Mutating a minibinder against toxin HicA

The target is toxin HicA from Nostocales: MSQPDPILAKILAGTSDTAIPFAQLWQLLNRLGFDEQIRGGNYIFTKKDIPEILNLQHKKGKAKAYQVKLVRAAILKYQIGIKNESSL

The starting binder is: QQKQSKKGQLAYIFYLILTIIYKEEIKKNKLKKKTKEKIKETIENQYEQILEQIKEDEDEDEETLKKEIKSAIEAFKIYLKKKIKEAKKKKKKQ

Computed backbone of the complex, before any changes:
């Protein structure tokens, strides 16, 4: 049973940026292989060979819309979690 | 307009702080040119992220922006420590 990542799909669609629960964004970044460090309410995500540092803070349990946009841009620019084809 | 100028000044001060931190670390650590270039690219990216935050969140007050800039400085310090550790590990692999 294959399970698509519904939060990844929601973020890539770009239709719900003001409605992403922070916990779901946090969990997605972990599933995508980002290294996480928590410092004083800040969730700092880095990934090898990616120059972006994603410093995320939640606001009443929700991700900020511009942070969702930054995450989407990084996913698309570096094709994180999208490149699963070994042929072609 | 003066609000925009003050937020822009904060973003530029952030950029200068990252640059100072970077320069102090490269004095202490011998890093390859390619590694130094990657760190500079990260500084530019972090500056651009703050500029984008200012643009996209027009209602954010100055104090909230300062708090988030302090957080971004700490994030860069963590990143830089990690990059230096990776560079030392690469030397060991000879």
């Amino acid at each position: 049973m294959s399970q698509p990542d519904p939060i990844l799909a929601k973020i890539l669609a770009g239709t719900s940026d003001t409605a992403i629960p922070f916990a779901q964004l946090w969990q997605l970044l972990n599933r995508l292989g980002f290294d996480e460090q928590i410092r004083g309410g800040n969730y700092i995500f880095t990934k090898k060979d990616i120059p972006e540092i994603l410093n995320l803070q939640h606001k009443k349990g929700k991700a900020k819309a511009y942070q969702v946009k930054l995450v989407r841009a990084a996913i698309l620019k570096y094709q994180i979690g999208i490149k699963n084809e070994s042929s072609l | 307009q003066q609000k925009q100028s003050k937020k822009g000044q904060l973003a530029y001060i952030f950029y200068l702080i990252l640059t100072i931190i970077y320069k102090e670390e490269i004095k202490k650590n011998k890093l390859k040119k390619k590694t130094k270039e990657k760190i500079k690219e990260t500084i530019e990216n972090q500056y651009e992220q703050i500029l984008e935050q200012i643009k996209e969140d027009e209602d954010e007050d100055e104090e909230t922006l300062k708090k988030e800039i302090k957080s971004a400085i700490e994030a860069f310090k963590i990143y830089l420590k990690k990059k230096i550790k990776e560079a030392k590990k690469k030397k060991k692999k000879q």

All structures and binding outcomes here come from computer prediction, not measurement.

1. Do S to I at position 71 and A to S at position 72, in the binder's third helix, reduce predicted binding? No, they increase it, and this mutant replaces the starting design as the running best. S71 hydrogen-bonds to the target's N42 and N55, whereas I71 rests against N42. The new S72 hydrogen-bonds to N55, which alanine only grazes. The pair may add nonpolar contact while keeping N55 satisfied, but neither mutation can be credited alone.

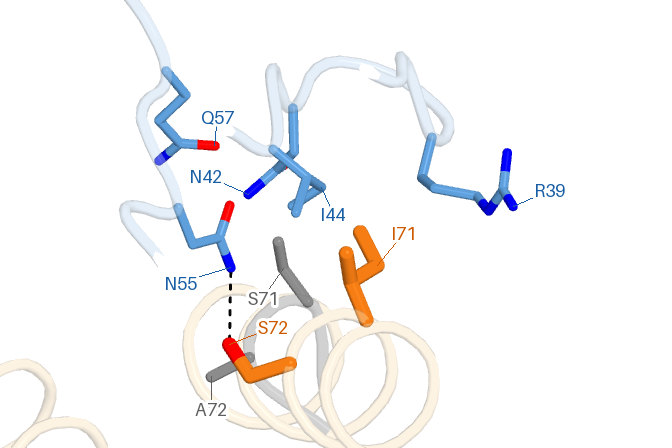
S to I at position 71 and A to S at position 72, with old side chains gray, new ones orange, and target residues including N42 and N55 blue. Here and below, any dashes link polar atoms that lie close in one sampled model; the description keeps to bonds found in a majority of the models.

2. Does Q to A at position 49, in the binder's second helix, strengthen predicted binding? No, it gets weaker. Glutamine hydrogen-bonds to the target's E52 and the backbone of I53, and touches L70. Alanine keeps only the L70 contact, and the binder's N45 also loses hydrogen bonds. The thinner polar network probably explains the drop.

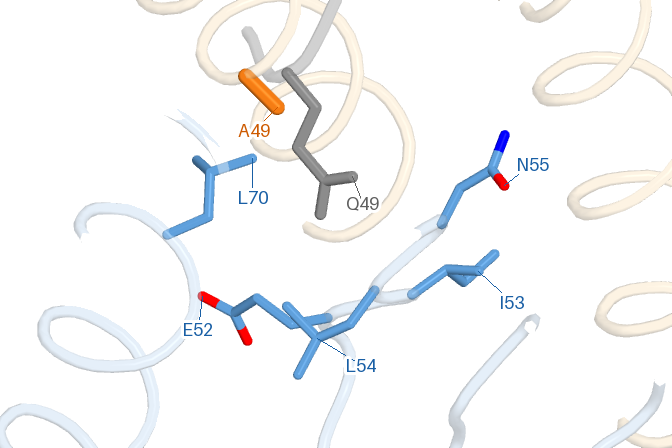
Q to A at position 49, with the target's E52, I53 and L70.

3. With K to Q at position 38, in the second helix, is the binder predicted to hold more tightly or more loosely than the running best? More loosely. Lysine forms a salt bridge with the target's D49, while neutral glutamine merely brushes P51. It seems to give up the charge pair without supplying a useful contact in return.

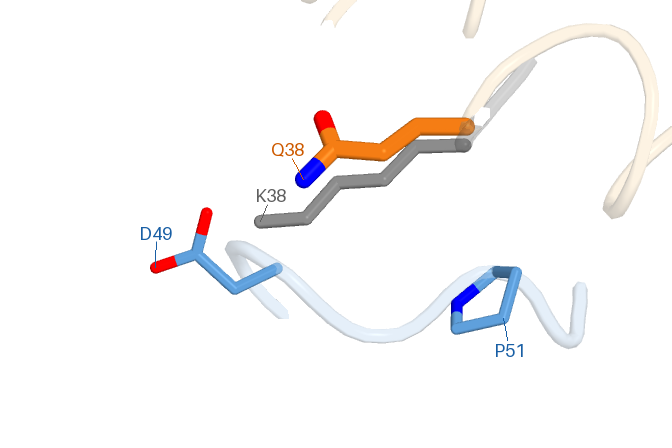
K to Q at position 38, with the target's D49 and P51.

4. Does Y to S at position 79, in the third helix, reduce predicted binding? No, binding holds, and the running best stays. Both side chains touch the target's I53. Although the binder's N45 and Q49 lose hydrogen bonds, the aromatic ring appears dispensable at this stage.

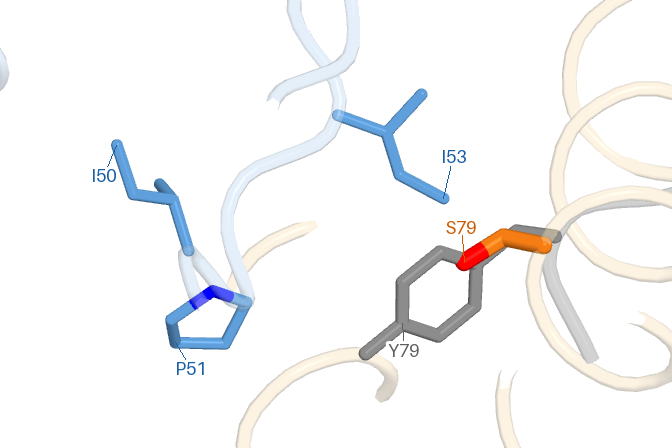
Y to S at position 79, with the target's I50, P51 and I53.

5. Do E to H at position 52, in the second helix, and D to N at position 57, in the following loop, strengthen predicted binding? No, it weakens, and the mutant cannot be placed reliably on the target. In the running best, the binder's E52 only grazes the target's Y66, while D57 forms a salt bridge with the target's K64. Removing that charge pair is a plausible cause, though the histidine could also contribute.

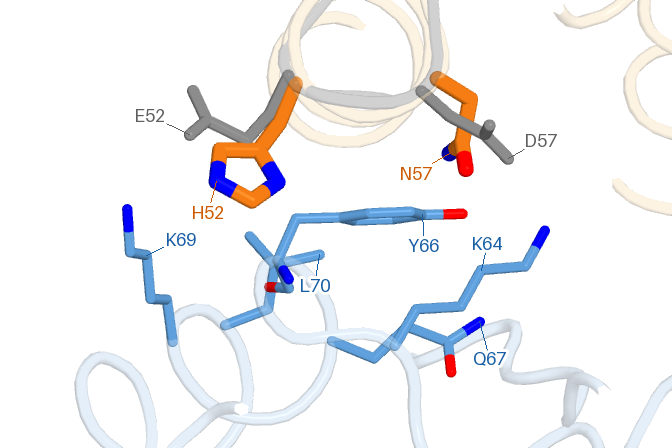
E to H at position 52 and D to N at position 57, laid onto the earlier design's pose, with the target's K64, Y66 and L70.

6. Does Q to V at position 49 make for a tighter or a looser predicted complex? A looser one, with no dependable model of how it sits. Valine's side chain cannot make glutamine's hydrogen bonds to the target's E52 and I53, and its branched shape is less suited to a helix. Either could matter.

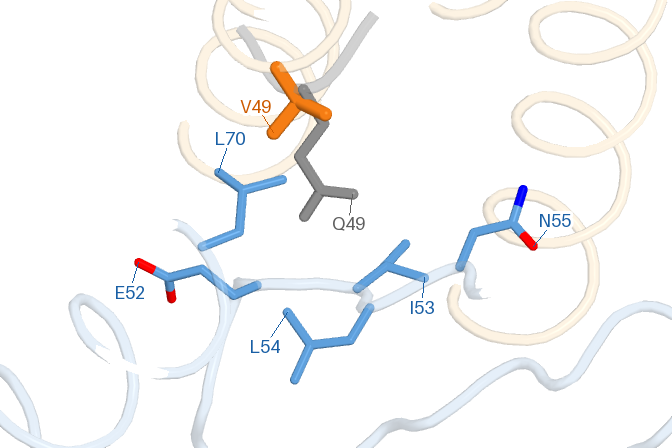
Q to V at position 49, with the target's E52, I53 and L70.

7. Do Q to G at position 46 and Q to I at position 53, both in the second helix, reduce predicted binding? Yes, and the binder's placement becomes uncertain. Q46 lies against the target's I53 and hydrogen-bonds to its backbone, while Q53 touches and hydrogen-bonds to the target's Y66. Neither new side chain can hydrogen-bond, and glycine may loosen the helix, but their effects cannot be separated.

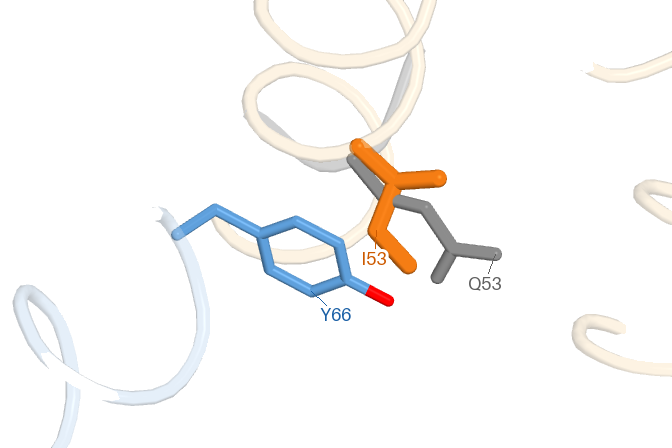
Q to I at position 53, with the target's Y66.

8. Do Q to F at position 49 and E to Y at position 68, in the third helix, strengthen predicted binding? No, it stays about the same, and neither is kept. F49 trades hydrogen bonds for contact with the target's E52, L54 and L70. Y68 gives up glutamate's hydrogen bonds to the target's N42 and Q57, instead lying against N55 and Q57 and bonding to the N55 backbone. The added contact may offset the polar losses.

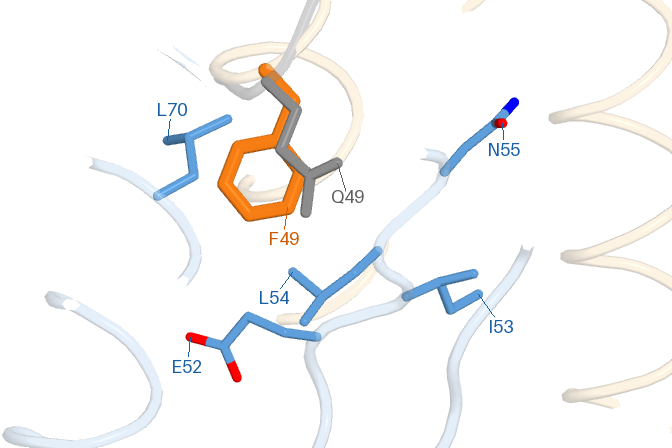
Q to F at position 49, with the target's E52, L54 and L70.

9. Is the mutant with E to V at position 52 expected to bind more tightly or more loosely? More tightly, so it becomes the running best. Glutamate hardly reaches the target's Y66, whereas valine settles against L70 on the same target helix. A compact nonpolar side chain likely suits that leucine better than a charged one does.

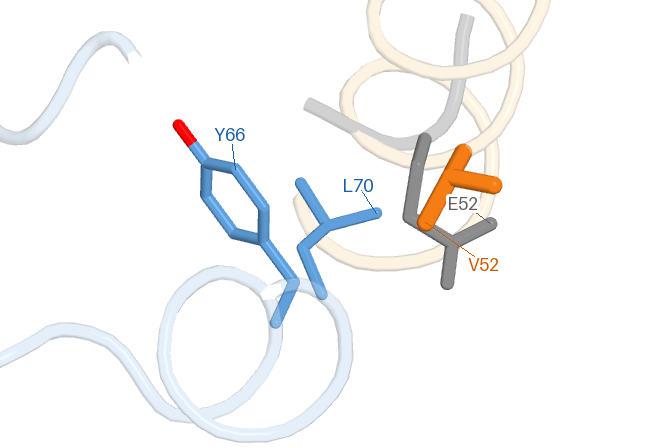
E to V at position 52, with the target's Y66 and L70.

10. Does N to M at position 45, in the second helix, reduce predicted binding? Yes, it does. Asparagine touches the target's E52 and hydrogen-bonds to Y78 and the backbone of P51. Methionine lies against P51 and E52 but makes neither bond, suggesting that this spot needs a polar group more than extra bulk.

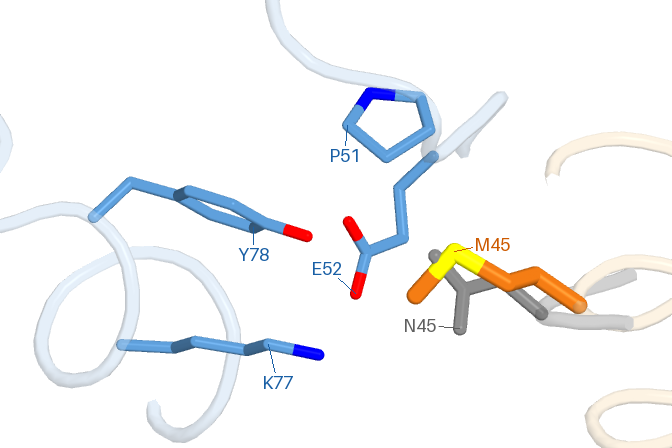
N to M at position 45, with the target's P51, E52 and Y78.

11. Do T to R at position 42, in the second helix, and A to I at position 75, in the third, strengthen predicted binding? No, it gets far weaker, and no trustworthy arrangement emerges. T42 nestles against the target's P51 and I53 and hydrogen-bonds to the P51 backbone, while A75 sits against the target's I44. Both replacements are larger, so crowding at one or both sites is a reasonable inference.

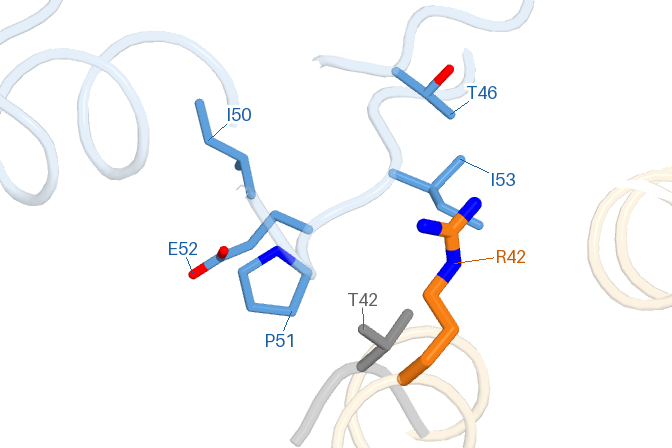
T to R at position 42, with the target's P51 and I53.

12. With E to F at position 41, in the second helix, and E to L at position 74, in the third, is predicted binding tighter or looser? Looser. F41 touches the target's P51 as glutamate does, and L74 leans on the target's R39, which E74 only skims. The contacts offer little explanation, though removing negative charge near the target's R39 and K77 may hurt.

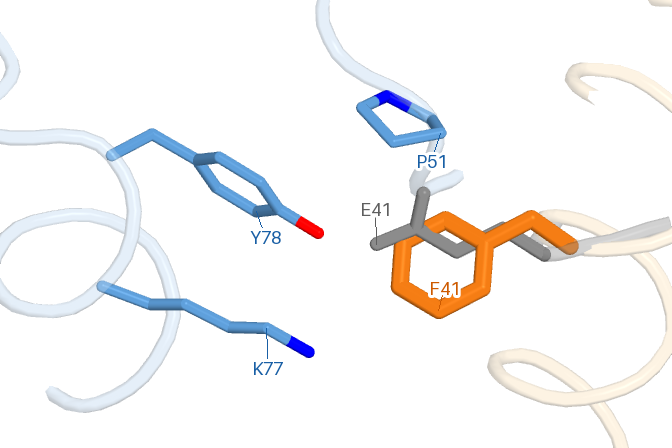
E to F at position 41, with the target's P51, K77 and Y78.

13. Does Q to K at position 49 reduce predicted binding? Yes, it does. Lysine forms a salt bridge with the target's E52 and touches L54 and L70, but gives up the hydrogen bond to the I53 backbone. The binder's E68 also loses its bond to the target's Q57. The new charge pair apparently fails to repay these losses.

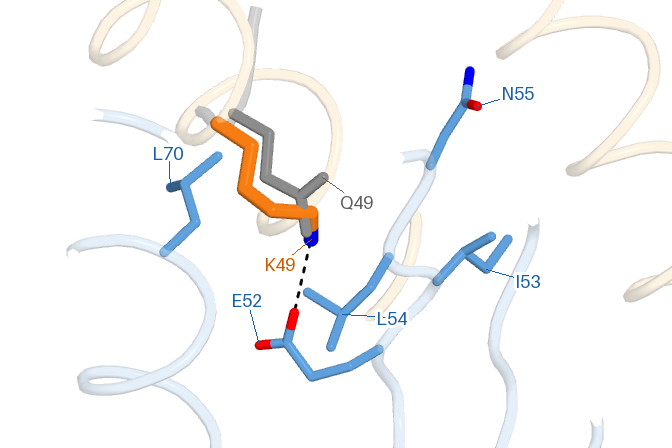
Q to K at position 49, with the target's E52, I53, L54 and L70.

14. Does Y to L at position 79 strengthen predicted binding? No, it gets weaker. Leucine keeps the contact with the target's I53, while the binder's N45 and Q49 lose hydrogen bonds. Serine shed those same bonds without a penalty in an earlier background, so the contacts do not explain the difference.

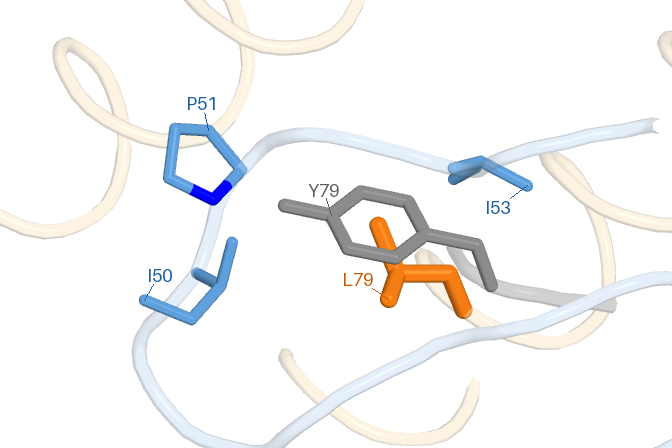
Y to L at position 79, with the target's I50, P51 and I53.

15. Does E to G at position 56, at the end of the second helix, tighten or loosen predicted binding? It tightens it, giving a new running best. Glutamate touches the target's Y66 and forms a salt bridge with K69, while glycine has only a faint contact with Y66. The contacts do not account for the gain; perhaps glycine eases the turn into the binder's loop.

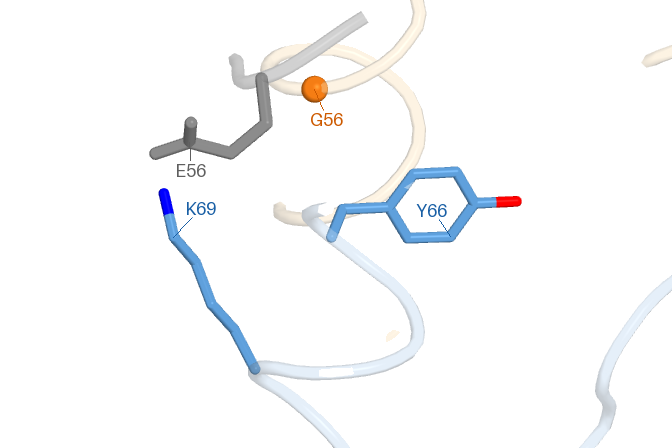
E to G at position 56, with the target's Y66 and K69.

16. Do Q to M at position 53 and Y to A at position 79 reduce predicted binding? Yes, by a large margin. M53 still meets the target's Y66, and A79 still meets its I53. Elsewhere, the binder's N45 loses its hydrogen bonds and D57 loses its salt bridge to the target's K64. These indirect losses may contribute, but neither mutation can be singled out.

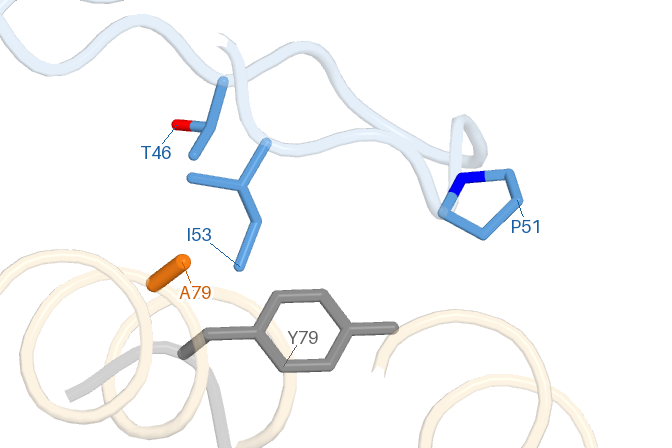
Y to A at position 79, with the target's T46, P51 and I53.

17. Do K to F at position 38 and Q to A at position 49 strengthen predicted binding? Yes, and both enter the running best. F38 exchanges a salt bridge for broad contact with the target's D49, I50 and P51, while A49 keeps only the contact with L70. The binder's Y79 gains contact with the target's T46 and a hydrogen bond to the K47 backbone. Since A49 alone fared worse earlier, F38 may drive the gain, but it is never tested alone and the background has changed.

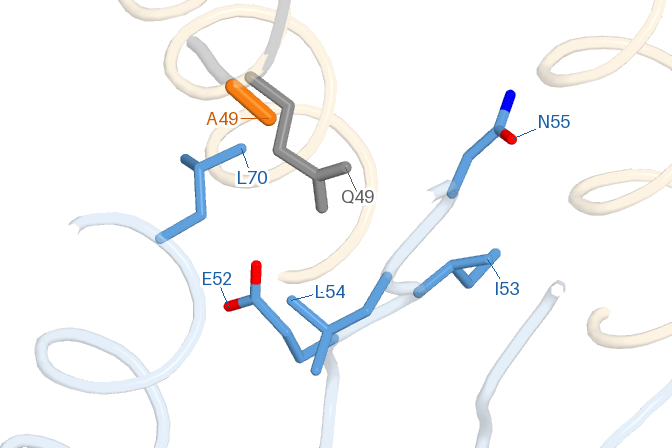
Q to A at position 49, with the target's E52, I53 and L70.

18. With E to N at position 68, is predicted binding tighter or looser? Neither; it is about the same, and the running best stays. Both residues hydrogen-bond to the target's N42 and, through their own backbone, to N55. The negative charge therefore seems unnecessary here.

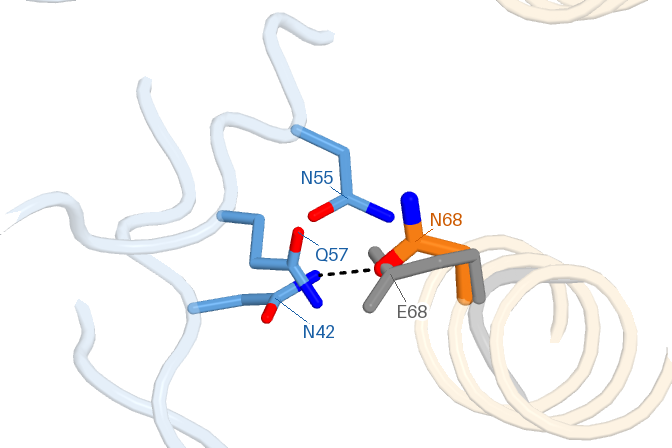
E to N at position 68, with the target's N42, N55 and Q57.

The best design overall is mutant 17, which carries F38, A49, V52, G56, I71 and S72. It has a confidently modelled interface and is predicted to bind far better than the starting design.

Its sequence is: QQKQSKKGQLAYIFYLILTIIYKEEIKKNKLKKKTKEFIKETIENQYEAILVQIKGDEDEDEETLKKEIKISIEAFKIYLKKKIKEAKKKKKKQ

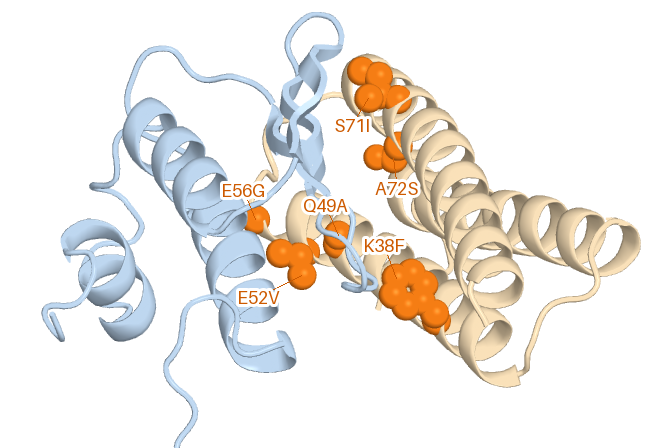
The whole final complex, with the target pale blue, the binder pale orange, and side chains that differ from the start as orange spheres.

The predictions favor a binder whose second and third helices carry the interface, covering the target's loop from K47 to I53 and the neighboring strands and helices. Nonpolar side chains suit several sites: an aromatic at binder position 38 over the target's I50 and P51, valine at 52 against L70, and isoleucine at 71 paired with serine at 72 to bond with N55. Of these, only the valine is tested alone.

Polar contacts appear to matter alongside them. The predictions support asparagine at binder position 45 for the target's P51 backbone and Y78 and, less directly, glutamine at 46 for the I53 backbone, glutamine at 53 against Y66, and aspartate at 57 for K64. Position 68 accepts glutamate or asparagine, and 56 does better as glycine despite losing a salt bridge. Tyrosine at 79 makes broad contact in the final model, though serine is tolerated earlier.

The predictions argue against enlarging positions 42 and 75 together, and against glutamine at 38, methionine at 45, leucine at 79, and valine or lysine at 49. Every lone replacement tried for glutamine at 49 lowers predicted binding, so alanine there is supported only in the company of the other final mutations.